A lysine, long, flexible and positively charged at its tip, sits between a leucine and a phenylalanine on the first strand of our target, the anti-sigma F factor antagonist from Clostridiaceae. The binder is an antibody Fv, made of a heavy variable domain (VH) and a light one (VL).

The target sequence: MYLKFSKKDNTIIVMMSGELDHHSAENVRIKIDNKIDEFGSKNLIFDFSDVNFMDSSGIGIILGRYKKINEYGGKVAIVNLKPHIKRVFELGGLFKIIKEYESVEEAISNF

The starting design: VH: QVQLVQSGAEVKKPGSSVKVSCKASGGNLTYLIIHWVRQAPGQGLEWIGRIIFKDGSTNYNQKFKGRATITADKSTSTAYMELSSLRSEDTAVYYCARGDDDDEDNLKYWGQGTLVTVSS VL: QIQLTQSPSSLSASVGDRVTITCSASSSLYDVYWYQQKPGKAPKAWIYYTDHLQSGVPSRFSGSGSGTDYTLTISSLQPEDFATYYCQQTFSLPYTFGGGTKVEIK

Folding the sequences together gives this model.
Amino acid sequence: MYLKFSKKDNTIIVMMSGELDHHSAENVRIKIDNKIDEFGSKNLIFDFSDVNFMDSSGIGIILGRYKKINEYGGKVAIVNLKPHIKRVFELGGLFKIIKEYESVEEAISNF
Amino acid sequence: QVQLVQSGAEVKKPGSSVKVSCKASGGNLTYLIIHWVRQAPGQGLEWIGRIIFKDGSTNYNQKFKGRATITADKSTSTAYMELSSLRSEDTAVYYCARGDDDDEDNLKYWGQGTLVTVSS
Amino acid sequence: QIQLTQSPSSLSASVGDRVTITCSASSSLYDVYWYQQKPGKAPKAWIYYTDHLQSGVPSRFSGSGSGTDYTLTISSLQPEDFATYYCQQTFSLPYTFGGGTKVEIK
């Protein structure tokens, strides 16, 4: 799992590549938390465009980052889900908490 | 201290091949990604490709696909870039570069460059 | 692949001038990186995430932009700022650089 960080306004964008699973989860958690702390940004967008697999460990990472950002008073959004990853989000109930958008620009405008 | 040390300058004939080495030291070597960038005299920067040491996977600029081969030796933390079927327009300084753990694409560290001269 | 067009390709300016360099992408990006290069030396990372200065970069430098249009600005040009500046995109492979903007003393 590789992470590419970008910043736009008060929002961190994390582009993820590969598999978000039990093997990668701890490193992903640490890297994202370090960036949140470094930038002090209130909002976080997960860009899933190159994520091909996600399991329950991945769900935990997304939820944990949601809780962390909410403690700062910020918002979390998801963009660019592949259909099979979107199904994992649906089955895991993640859309009850975290909204999907068609683009980073759309997500930021709804914060 | 993060350091990238490249092999020395080379003079080559058209139609031959060149292999430039780049030895990395310092910083995180587990998630090492080495990029190759060239610069012809008086010209701009041109991205050739990259190698991810962990799994050996590569990505190439389409312009060089079929002629450029990027490899790595994990035991020595050394990347290699081989360019075949050399032409005079391949005369350039060849750089290796890397980022850090938090941003592998922010090329903070550059090798000293390797001048490759292709003369007829 | 994404093309980056820098403008101008070169400029001459005096010490103290405000200098603006543009980088236009053929499709939308999230951010750009900027590099400074002096003759005979490797490029130096200069600005990342569009507007963040690398360690040691003077505060007279700034970056801005979004989508397809990005700028590097020097608020008051100094003698050590004469160099060539390159933008780079890392949004999609293959990664690409702009053609460069050479800043020269008038």

All structures and outcomes here come from a predictive model rather than measurement, and real binding may differ. A script makes each variant by mutating the best design so far, the incumbent. Numbering runs sequentially along each chain; binder residues are marked VH or VL, and unmarked ones belong to the target. The starting design cannot be placed reliably on the target, so its residues have no contacts to describe.

What happens when three aromatic positions change together, with VL Y30F in CDR-L1, VL H52Y in CDR-L2 and VL Y95F in CDR-L3? Two tyrosines lose their hydroxyls, and a histidine becomes a larger ring.

Result: The variant underperforms in silico. Its position on the target is uncertain too, so no contact explains the drop.

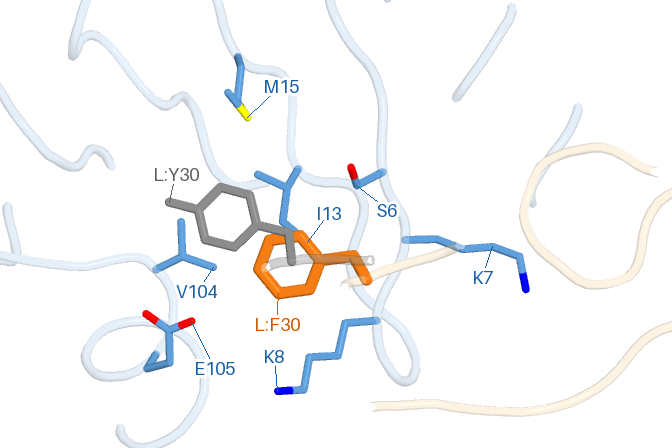
VL Y30F near target Ser6, Lys8, Ile13 and Val104, with the old side chain gray, the new one orange and target residues blue. Throughout, dashed lines are the polar contacts of just the one model drawn; the text follows the consensus of the predictions, so the two can differ.

How does a more positive binder fare? VH D105T removes an acid from CDR-H3, while VL S28R and VL D31K put bases into CDR-L1.

Result: It is inferior by the score and finds no dependable placement. The starting design stays.

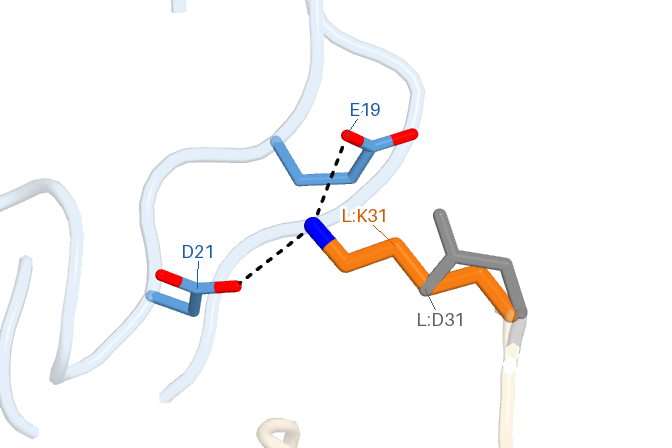
VL D31K with target Glu19 and Asp21, the old binder overlaid on the new pose.

What about replacing tyrosines, through VL Y30K, VL Y33S and VL Y49F? CDR-L1 trades rings for a charge and a small polar group, and CDR-L2 loses a hydroxyl.

Result: This combination underperforms the incumbent, and where it would sit remains unclear.

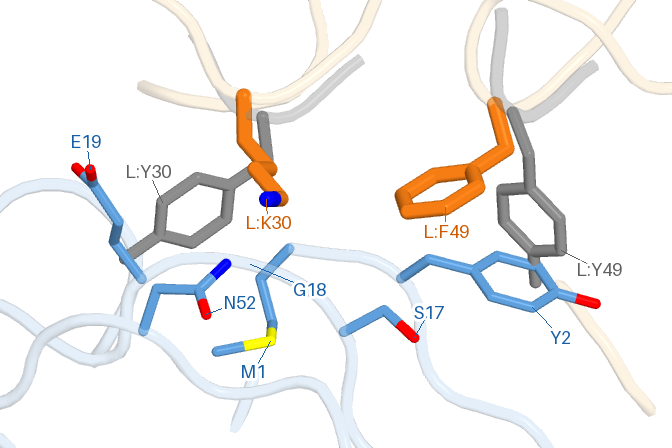
VL Y30K and Y49F with target Met1, Tyr2 and Glu19, the old binder overlaid on the new pose.

What do nonpolar side chains do in these loops? VH Y31M puts methionine in CDR-H1, VL D31L swaps an acid for leucine, and VL Y49A cuts a ring back to a methyl group.

Result: By the score, the variant is inferior. There is no trustworthy interface from which to read a cause.

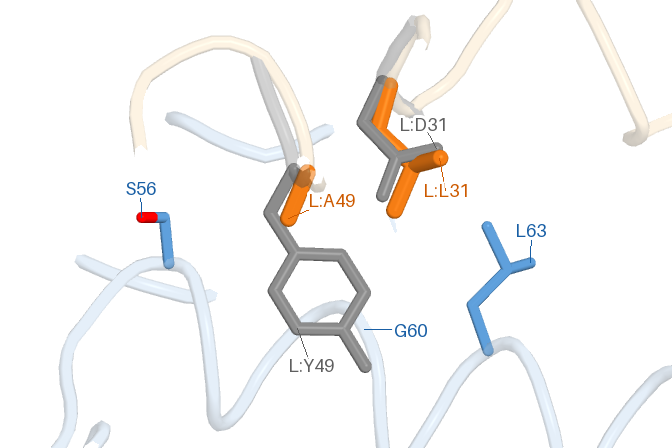
VL Y49A and D31L with target Ser56, Gly60 and Leu63, the old binder overlaid on the new pose.

Does a single charge reversal matter? VH D105K places a lysine at the end of a run of acidic residues in CDR-H3.

Result: It underperforms in silico, again without a settled position. Neither variant that removes this aspartate has helped.

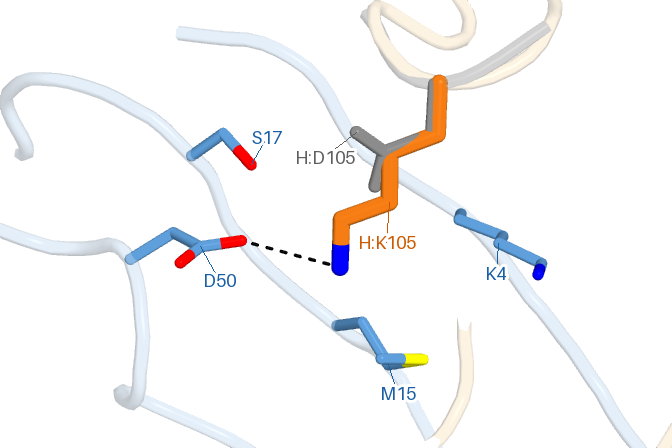
VH D105K with target Lys4, Met15, Ser17 and Asp50, the old binder overlaid on the new pose.

How does VL D31L behave alone? Leucine branches much as aspartate does, but has no charge.

Result: The single mutation is also inferior by the score, and the complex is too uncertain to say why.

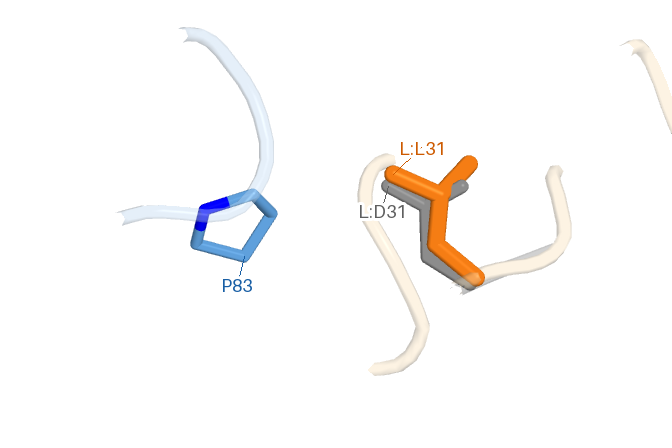
VL D31L with target Pro83, the old binder overlaid on the new pose.

What if aromatic bulk is redistributed? VL D31W adds a large ring system, VL Y49L removes a ring, and VL F91Y adds a hydroxyl in CDR-L3.

Result: The variant underperforms and has no reliable docking position, leaving the starting design as the incumbent.

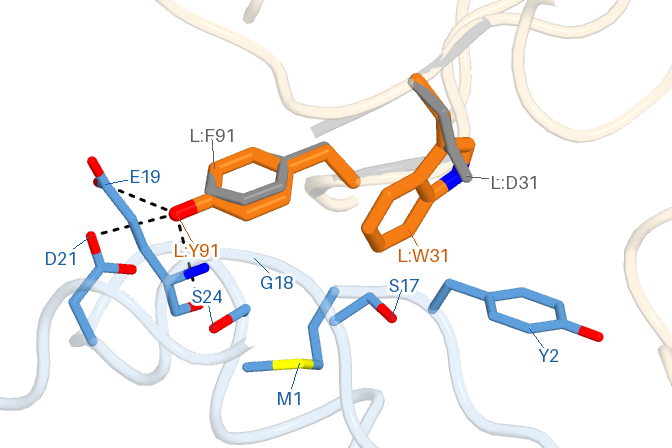
VL F91Y and D31W with target Tyr2, Glu19 and Asp21, the old binder overlaid on the new pose.

What comes of combining VL Y30F and VL H52Y with VH E104D, which shortens a CDR-H3 acid by one carbon?

Result: This variant is far superior by the score, and all three mutations carry forward. A defined interface now appears. VL Phe30 rests against Ser6, Lys8, Ile13 and Val104, where the target's strands meet a helix. VL Tyr52 lies against Lys7 and Phe39, and VH Asp104 touches Tyr2.

A plain phenyl ring plausibly suits the greasy isoleucine and valine, while tyrosine can cover both a lysine's hydrocarbon stem and another ring. Yet both VL mutations were also in the first variant. The difference could come from adding VH E104D, keeping VL Tyr95, or both, so no single mutation earns the credit.

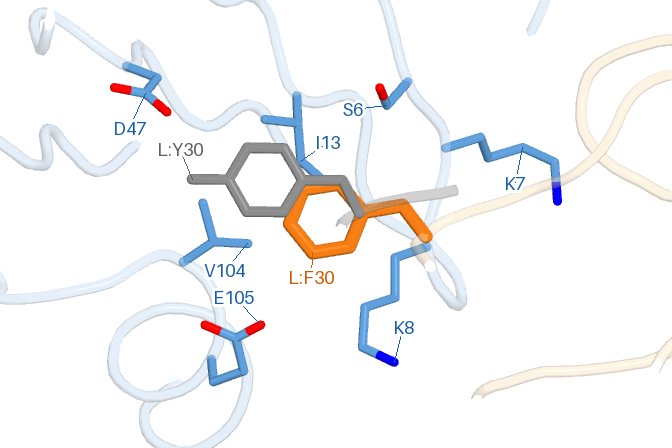
VL Y30F among target Ser6, Lys8, Ile13 and Val104.

How does this interface respond to VH K108I, VL T90D and VL Y95F? In CDR-L3, VL Thr90 hydrogen-bonds to Lys4 and VL Tyr95 grazes Tyr2. VH Lys108, in CDR-H3, has no lasting contact with the target.

Result: The variant underperforms by a wide margin, and the model can no longer place it with confidence. Disturbing the Lys4 contact may contribute, but the three effects cannot be separated.

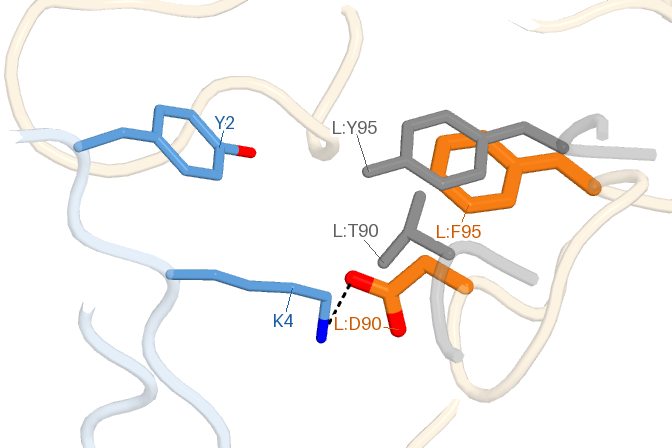
VL T90D and Y95F with target Tyr2 and Lys4.

What does VL T90D do by itself? It replaces a neutral hydrogen-bond partner of Lys4 with a negative charge.

Result: It is inferior by the score. VL Asp90 still touches Lys4 and makes a hydrogen bond involving the backbone, but VH Asp105 loses its salt bridge to that lysine. A second acid may add little beside a lysine that already has a partner.

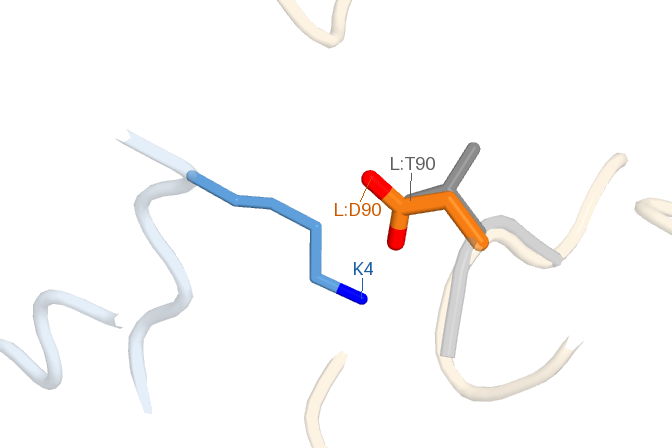
VL T90D beside target Lys4.

What follows from VH D102V, VL D31Y and VL Y52I? In CDR-H3, VH Asp102 touches and hydrogen-bonds to Asn34 on a target helix. VL Asp31 sits against Ser6 and hydrogen-bonds to the Lys7 backbone, while VL Tyr52 covers Lys7 and Phe39.

Result: The variant is far inferior, and its placement becomes unreliable. Valine cannot make a side-chain hydrogen bond, tyrosine is much bulkier than aspartate, and isoleucine lacks a flat face. Any of these could be responsible.

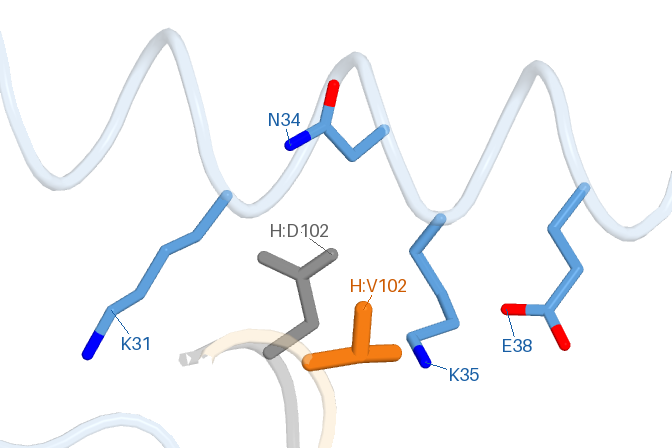
VH D102V with target Lys31, Asn34, Lys35 and Glu38, the variant overlaid on the earlier design's pose.

Does moving one methyl group make a difference? VH I52L changes the branching of a CDR-H2 residue that has no consistent target contact.

Result: It underperforms heavily in silico. The leucine makes no consistent contact either, but the interface shifts. VH Arg50 now meets Tyr2, VH Asp104 forms a salt bridge with Lys31, and VL Tyr49 reaches Lys35. Meanwhile, VH Asp101 loses its backbone hydrogen bond with Lys31, and VH Asp105 its salt bridge with Lys4. The isoleucine may act indirectly, helping to hold neighboring loops in place.

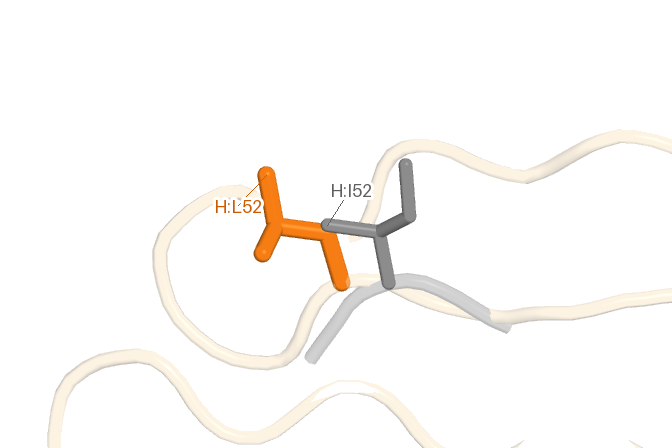
VH I52L, with no target residue near enough to draw.

What is the effect of VH L32V, VL F91K and VL Y95F together? Neither VH Leu32 in CDR-H1 nor VL Phe91 engages the target steadily, and VL Tyr95 only brushes Tyr2.

Result: The variant is about level by the score, and the incumbent stays. VL Lys91 gains a salt bridge to Glu105, while VL Phe95 has no persistent contact. A gain and a loss may be cancelling.

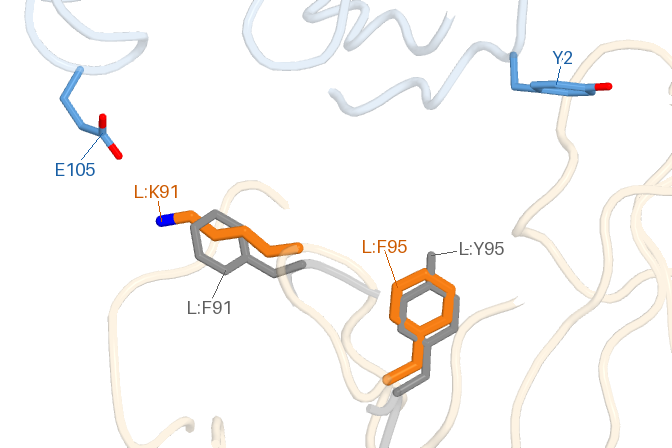
VL F91K and Y95F with target Tyr2 and Glu105.

And VL F91K on its own? It exchanges a ring with no regular target partner for a long, positive side chain.

Result: It outperforms the incumbent in silico and is carried forward. VL Lys91 pairs with Glu105 on a target helix, VL Phe30 also comes against that glutamate, and VL Tyr49 gains contact with Lys35. Matching charges is the likely benefit. The comparison suggests that VH L32V, VL Y95F or both offset it in the previous variant.

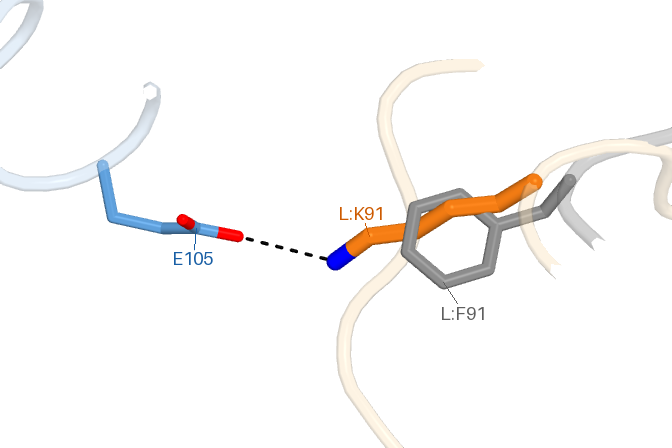
VL F91K beside target Glu105.

How does VL T90D fare with VL Lys91 next door? In this incumbent, VL Thr90 still hydrogen-bonds to Lys4.

Result: It is inferior by the score, although VL Asp90 now forms a salt bridge with Lys4, along with close packing and a backbone hydrogen bond. These contacts do not explain the loss. One possibility, consistent with both single-mutation tests, is that drawing a charged aspartate out of water costs more than it returns here.

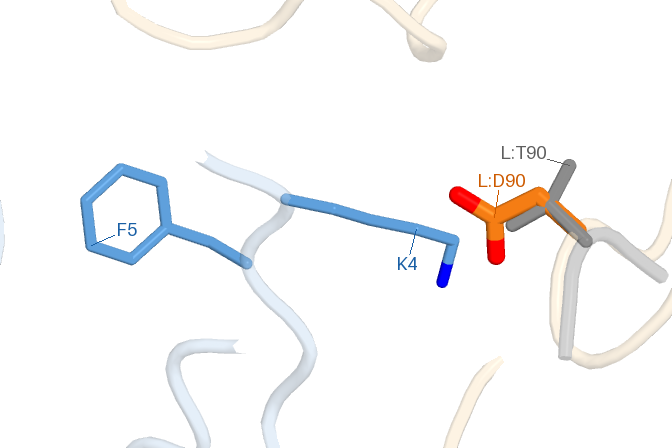
VL T90D with target Lys4 and Phe5.

What happens when VH I52L, VL T90D and VL Y95F are combined? In the incumbent, VH Ile52 just skims Tyr2, VL Thr90 bonds to Lys4, and VL Tyr95 has no stable contact.

Result: The variant underperforms badly. VH Leu52 lies against Tyr2, and both it and VH Ser57 make backbone hydrogen bonds with that tyrosine. VL Asp90 forms a salt bridge with Lys4, VH Asp104 bonds to the Leu3 backbone, and VL Phe95 stays unengaged.

However, VH Asp105 lets go of Lys4, VH Asp101 loses its bond with Lys31, and VH Asp102 approaches the like-charged Glu38. Both variants carrying VH I52L lose the same CDR-H3 links, which suggests that those matter more than the contacts gained.

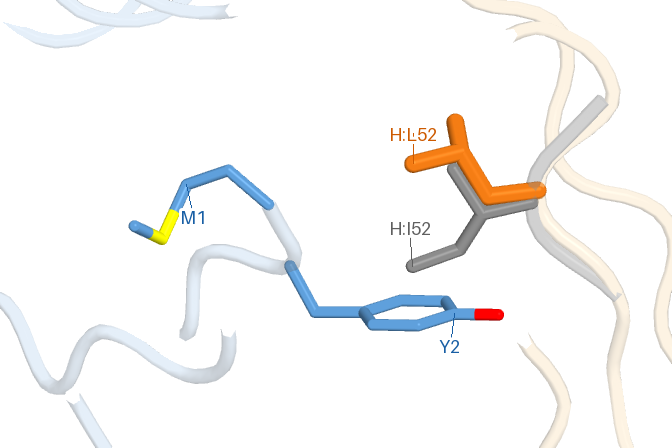
VH I52L with target Met1 and Tyr2, the old binder overlaid on the new pose.

What if VH L32V accompanies VL T90D and VL Y95F instead? Of the original residues, only VL Thr90 holds the target steadily, through Lys4.

Result: By the score it is far inferior, with no credible placement. The drop is larger than for VL T90D alone, hinting that VH Leu32 or VL Tyr95 may support loop shape without gripping the target.

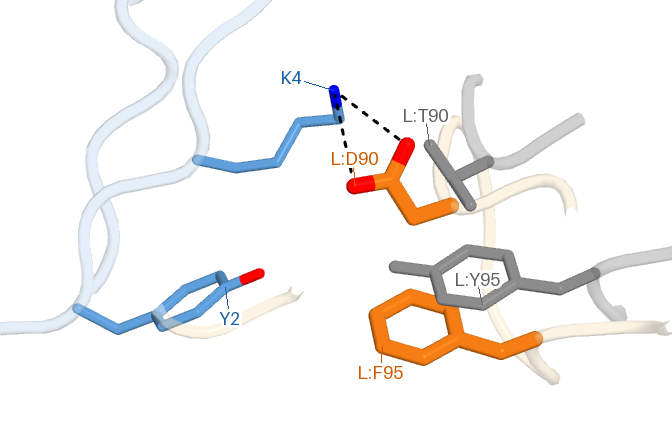
VL T90D and Y95F near target Tyr2 and Lys4.

The best design overall carries VH E104D with VL Y30F, H52Y and F91K. It far outperforms the start in silico, and its interface is predicted with confidence.

The final design: VH: QVQLVQSGAEVKKPGSSVKVSCKASGGNLTYLIIHWVRQAPGQGLEWIGRIIFKDGSTNYNQKFKGRATITADKSTSTAYMELSSLRSEDTAVYYCARGDDDDDDNLKYWGQGTLVTVSS VL: QIQLTQSPSSLSASVGDRVTITCSASSSLFDVYWYQQKPGKAPKAWIYYTDYLQSGVPSRFSGSGSGTDYTLTISSLQPEDFATYYCQQTKSLPYTFGGGTKVEIK

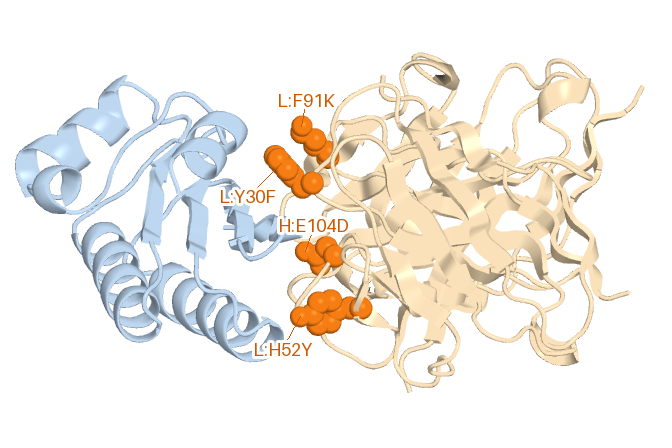
The whole final complex, with the target pale blue, the binder pale orange and side chains that differ from the start as orange spheres.

So what does this target want? The predictions favor acidic and polar partners along its lysine-rich first strand. Lys4 takes a salt bridge from VH Asp105 and a hydrogen bond from neutral VL Thr90. Lys7 pairs with VL Asp51, while its backbone bonds to VL Asp31. On the neighboring helix, VH Asp101 makes a backbone hydrogen bond with Lys31, and the framework residue VL Tyr48 bonds to Glu38. At Glu105 the preferred partner is positive: VL Lys91 is the one improvement traced to a single mutation.

Rings supply most of the modelled packing. The favored design has VL Phe30 over the Ile13 and Val104 patch, with VL Tyr49 and VL Tyr52 against Lys7 and Phe39. Nonpolar VH Ile33 rests on Tyr2.

The predictions disfavor aspartate at VL position 90, even when it forms a salt bridge, and leucine in place of VH Ile52. They also lean toward keeping VL Asp31, VH Asp105 and VL Tyr95, though the last is never changed alone. Above all, they favor adding contacts that leave the hold of CDR-H3 on Lys4 and Lys31 intact.